The target is a carbonic anhydrase from Sordariomycetes.

Target sequence: MTSLKEHITKASERYSSTFKYGGMKSPPSRHFIFVTCMDARIDTHAAFGISVGDAHVIRNAGGSAADARRSIVISQQLLGTREVAIIKHTKCGMDGLPNEAVHATVLKNLGIEAIGELKARNMIDFLPVGGGIAKGVEDDVQLLRASSLIPSDIEITGWIYDVDSGATTRVV

Starting binder: GEAERQARLQTLRDQIEVVQLMIRAFARMRSSPAQYEAAVALVNANSDDEPESGEAVERSLERTLREALAEYREVEAQ

Every structure and binding outcome here is computed; nothing has been measured.

Problem. Step 1 makes Q15M in the binder's first helix, where Q15 rests against target I112. Do we lose predicted affinity?

Solution. No, it is about the same, and the change is set aside. M15 touches target I112 and E113, but binder E52 loses its salt bridge to target K108, perhaps offsetting any gain.

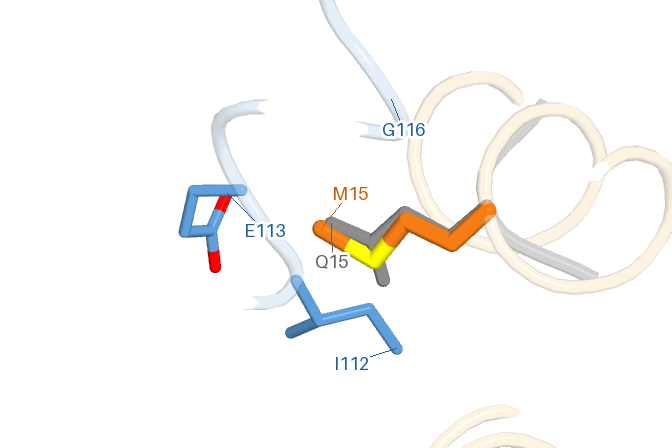
Q15M beside target I112, E113 and G116, with the old side chain gray, the new one orange and target residues blue. Each close-up shows one of several predicted models, with close polar atoms joined by dashes; only those that persist from model to model count as bonds in the text.

Problem. Step 2 makes D14I/E17Q/N46Q. First-helix D14 touches target G116 and K119, E17 forms a salt bridge with that lysine, and loop residue N46 has a backbone hydrogen bond to target N109. Classify predicted binding as increased, decreased or unchanged.

Solution. Greatly decreased. The binder cannot be placed reliably, so its new contacts are unknown. Removing both negative charges beside target K119 may be responsible, but no change is isolated.

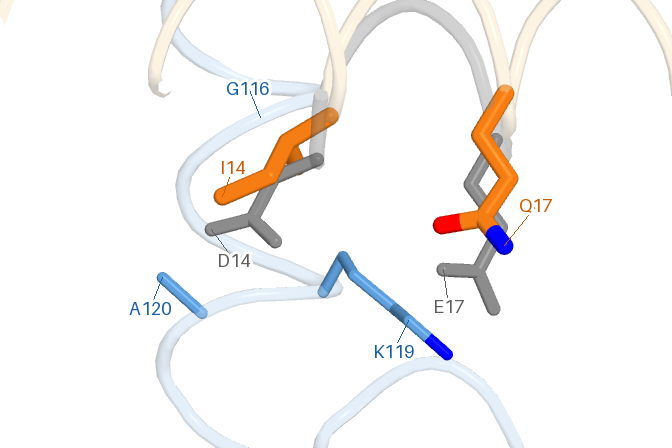
D14I and E17Q with target G116, K119 and A120.

Problem. Consider step 3, E17Y/F26R in the first helix. E17 pairs with target K119, and F26 lies against target A104. Does this raise, lower or preserve predicted binding?

Solution. It lowers it. Y17 gives up the salt bridge but touches target K119 and I124. R26 leaves target A104 to pair with E100. The new charge pair may be a poor substitute for nonpolar contact, though either change could be costly.

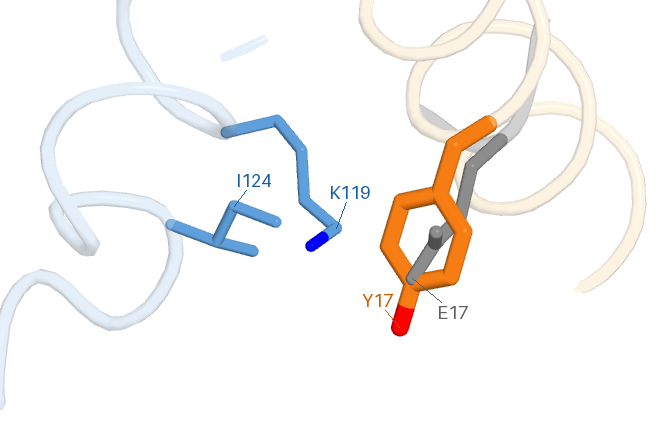
E17Y with target K119 and I124.

Problem. Step 4 makes A68V in the third helix, where alanine only grazes target I112. Does predicted affinity fall?

Solution. No, we gain it, and this becomes the best design so far. V68 sits against target I112, its two extra carbons probably filling a gap beside that hydrophobic side chain. Binder V43 also takes up contact with target K108 as D49 loses it.

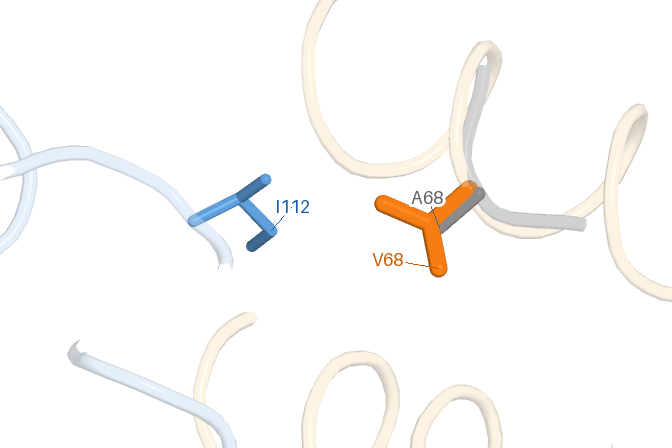
A68V beside target I112.

Problem. Step 5 adds E17W/V43S/T64W. E17 pairs with target K119, second-helix V43 touches target A104 and K108, and third-helix T64 touches target L107. Is modelled binding increased, decreased or unchanged?

Solution. Sharply decreased. W17 touches target K119 and I124 without a salt bridge, S43 only brushes target T105 and K108, and W64 gains no new partner. Lost nonpolar contact at 43 and crowding by tryptophan are both plausible causes.

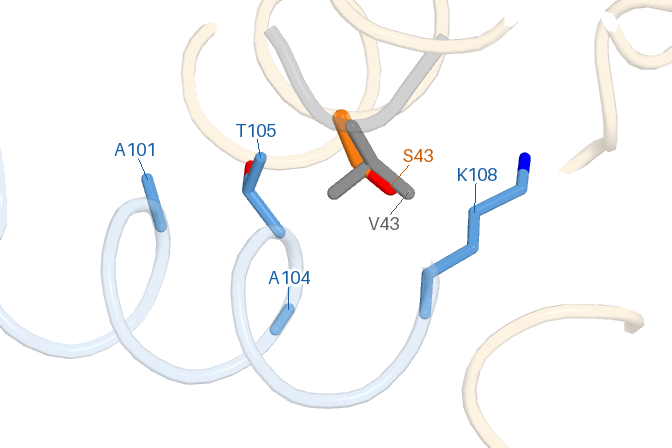
V43S with target A101, A104, T105 and K108.

Problem. Consider step 6, R8E/F26M/L42M. First-helix R8 forms a salt bridge with target E113, F26 touches target A104, and second-helix L42 touches target A101. Does this raise, lower or preserve expected binding?

Solution. It lowers it greatly. M42 adds target L97, but neither E8 nor M26 keeps a lasting contact. Reversing the charge near target E113 and removing the ring at 26 could each contribute.

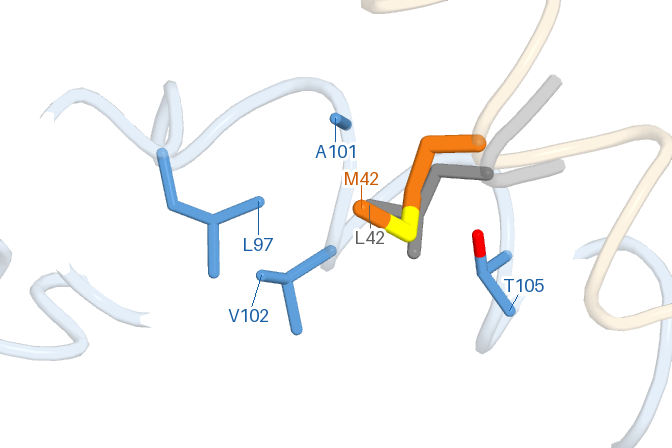
L42M with target L97, A101, V102 and T105.

Problem. Step 7 makes A25K/M29G in the first helix, where A25 touches target E100 and M29 touches target P98. Do we lose predicted affinity?

Solution. Yes, it falls steeply. K25 touches target E100 without forming a salt bridge, and G29 loses the proline. Glycine may also loosen the helix, and lysine may be too large here.

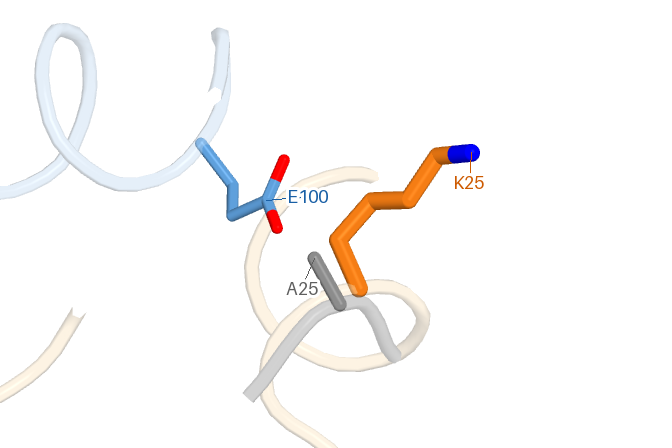
A25K beside target E100.

Problem. Step 8 makes F26K/S47P. F26 rests on target A104, while loop residue S47 skims target K108 and N109. Classify the predicted effect on binding.

Solution. Greatly decreased. Neither new residue stays on the target, although binder D49 gains a salt bridge to target K108. Losing F26 again accompanies a decline, suggesting that its ring matters, but proline could also distort the loop.

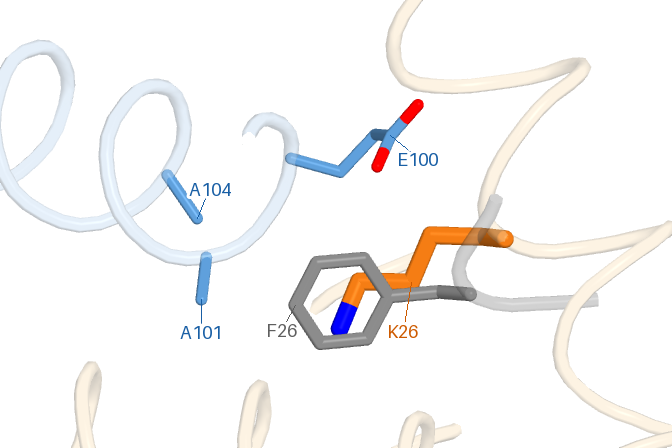
F26K with target E100, A101 and A104.

Problem. Consider step 9, D14N/L42V. D14 touches target G116 and K119, and L42 touches target A101. Does this raise, lower or preserve computed binding?

Solution. It roughly preserves it, and the pair is not kept. N14 holds both contacts, and V42 touches target L97 and A101, though binder V43 loses its contacts. Position 14 apparently can do without its charge, and 42 can be smaller.

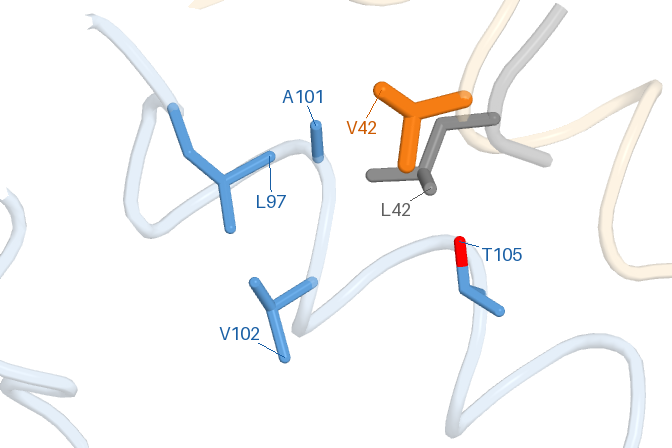
L42V with target L97, A101, V102 and T105.

Problem. Step 10 makes Q15M/S32N. In the best design so far, Q15 touches target I112 and hydrogen-bonds to target E113; loop residue S32 has no regular partner on the target. Does predicted affinity drop?

Solution. No, it rises, and both changes are carried forward. M15 lies against target I112 and E113, while N32 stays out of contact. Methionine suits a nonpolar neighbor, but it was neutral in step 1, so the gain may depend on V68 or N32.

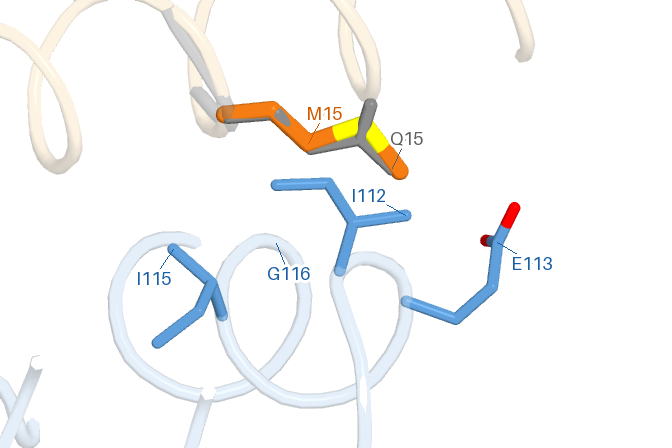
Q15M with target I112, E113, I115 and G116.

Problem. Step 11 adds A39S/A56E/L61I. Second-helix A39 just reaches target A101. In the third helix, A56 is out of contact and L61 grazes target L107. Is predicted binding increased, decreased or unchanged?

Solution. Increased, making this the best design so far. S39 brushes target P98 and A101, I61 brushes target A104 and L107, and E56 remains out of contact. Such faint contacts do not explain the gain.

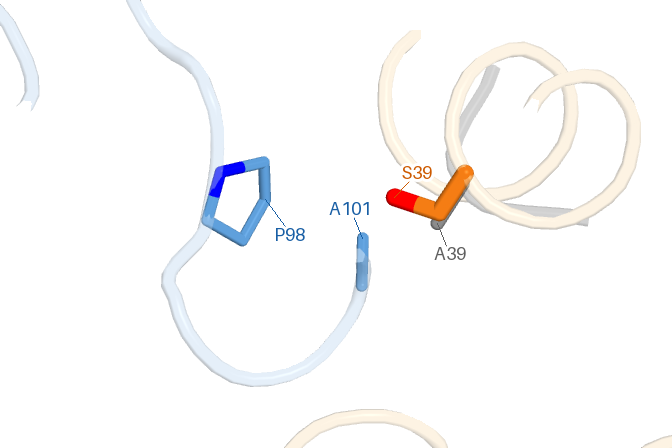
A39S near target P98 and A101.

Problem. Consider step 12, M15Y/L21F in the first helix. M15 touches target I112 and E113, and L21 lightly meets target E100 and I124. Does this raise, lower or preserve modelled binding?

Solution. It lowers it greatly. Y15 also reaches target G116, and F21 grazes target H103 and I124. However, binder R8 loses its salt bridge, E17 lies less closely against target K119, and V68 leaves target I112. The rings may wedge the surfaces apart.

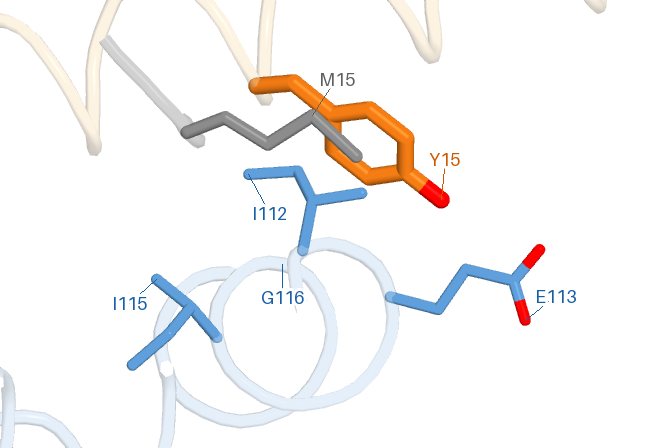
M15Y with target I112, E113, I115 and G116.

Problem. Step 13 makes M15F/D49E/E52W. M15 touches target I112 and E113. In the loop, D49 skims target K108 and E52 forms a salt bridge with it. Do we lose predicted affinity?

Solution. Yes, it falls. E49 takes over the salt bridge, and W52 leans against the lysine. F15 adds target G116, but binder T64 loses target I112. As in step 12, a ring at 15 may displace a neighbor, though the loop changes could also matter.

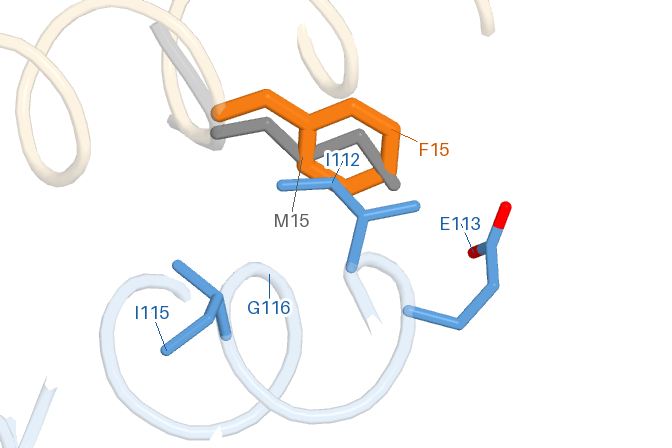
M15F with target I112, E113, I115 and G116.

Problem. Step 14 makes E17Y alone, replacing the glutamate that touches and pairs with target K119. Classify its predicted effect on binding.

Solution. Essentially unchanged, so E17 stays. Y17 touches target K119 and I124, which probably makes up for the lost salt bridge. This points to F26R as the likelier cost in step 3, although the surrounding design differs.

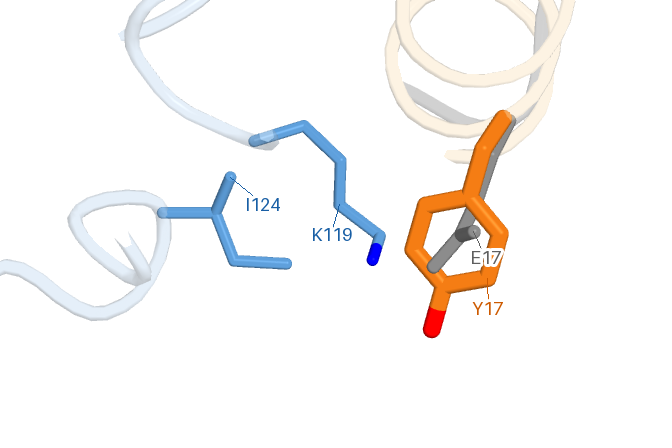
E17Y with target K119 and I124.

Problem. Consider step 15, V18L/M29F in the first helix. V18 touches target H103, I115 and K119, and M29 touches target P98. Does this raise, lower or preserve expected binding?

Solution. It lowers it. L18 keeps target H103 and I115 and exchanges K119 for L118 and I124, while F29 stays on target P98. The contacts offer no clear explanation; either larger side chain might fit awkwardly.

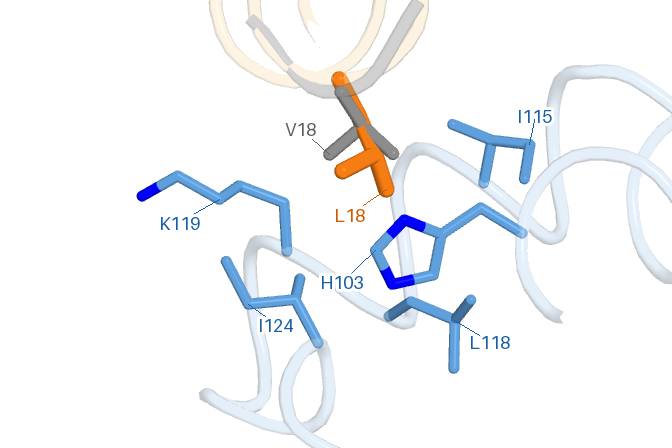
V18L with target H103, I115, L118, K119 and I124.

The overall best design comes from step 11 and carries Q15M/S32N/A39S/A56E/L61I/A68V. It is predicted to bind far better than the start, with a confidently modelled interface.

Final binder: GEAERQARLQTLRDMIEVVQLMIRAFARMRSNPAQYEASVALVNANSDDEPESGEEVERSIERTLREVLAEYREVEAQ

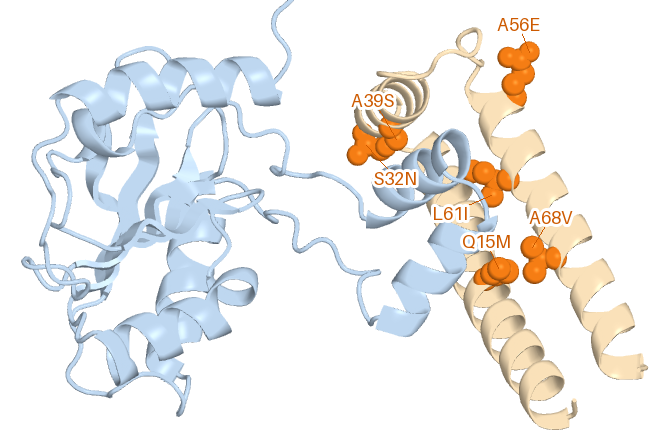
The final complex, with the target pale blue, the binder pale orange and side chains that differ from the start as orange spheres.

The predictions favor close nonpolar cover of the target's helical surface from E100 to K119. Binder V68, M15 and T64 surround target I112, and valine at 68 is the one gain traced to a single change. Binder V18 and the untested M22 share target H103 and I115, with M22 also covering A104 and L107. Binder F26, V43 and M29 cover target A101, A104, K108 and P98, and appear worth keeping hydrophobic.

Complementary charges line the edges: binder R8 pairs with target E113, E52 with target K108, and E17 with target K119. Position 17 also tolerates tyrosine, while asparagine at 14 and valine at 42 are tolerated together.

The predictions disfavor designs that replace F26, put a ring at 15, reverse the charge at 8, strip the side chain from 29, or remove both acids beside target K119. Each warning comes from combined changes, so none is certain on its own.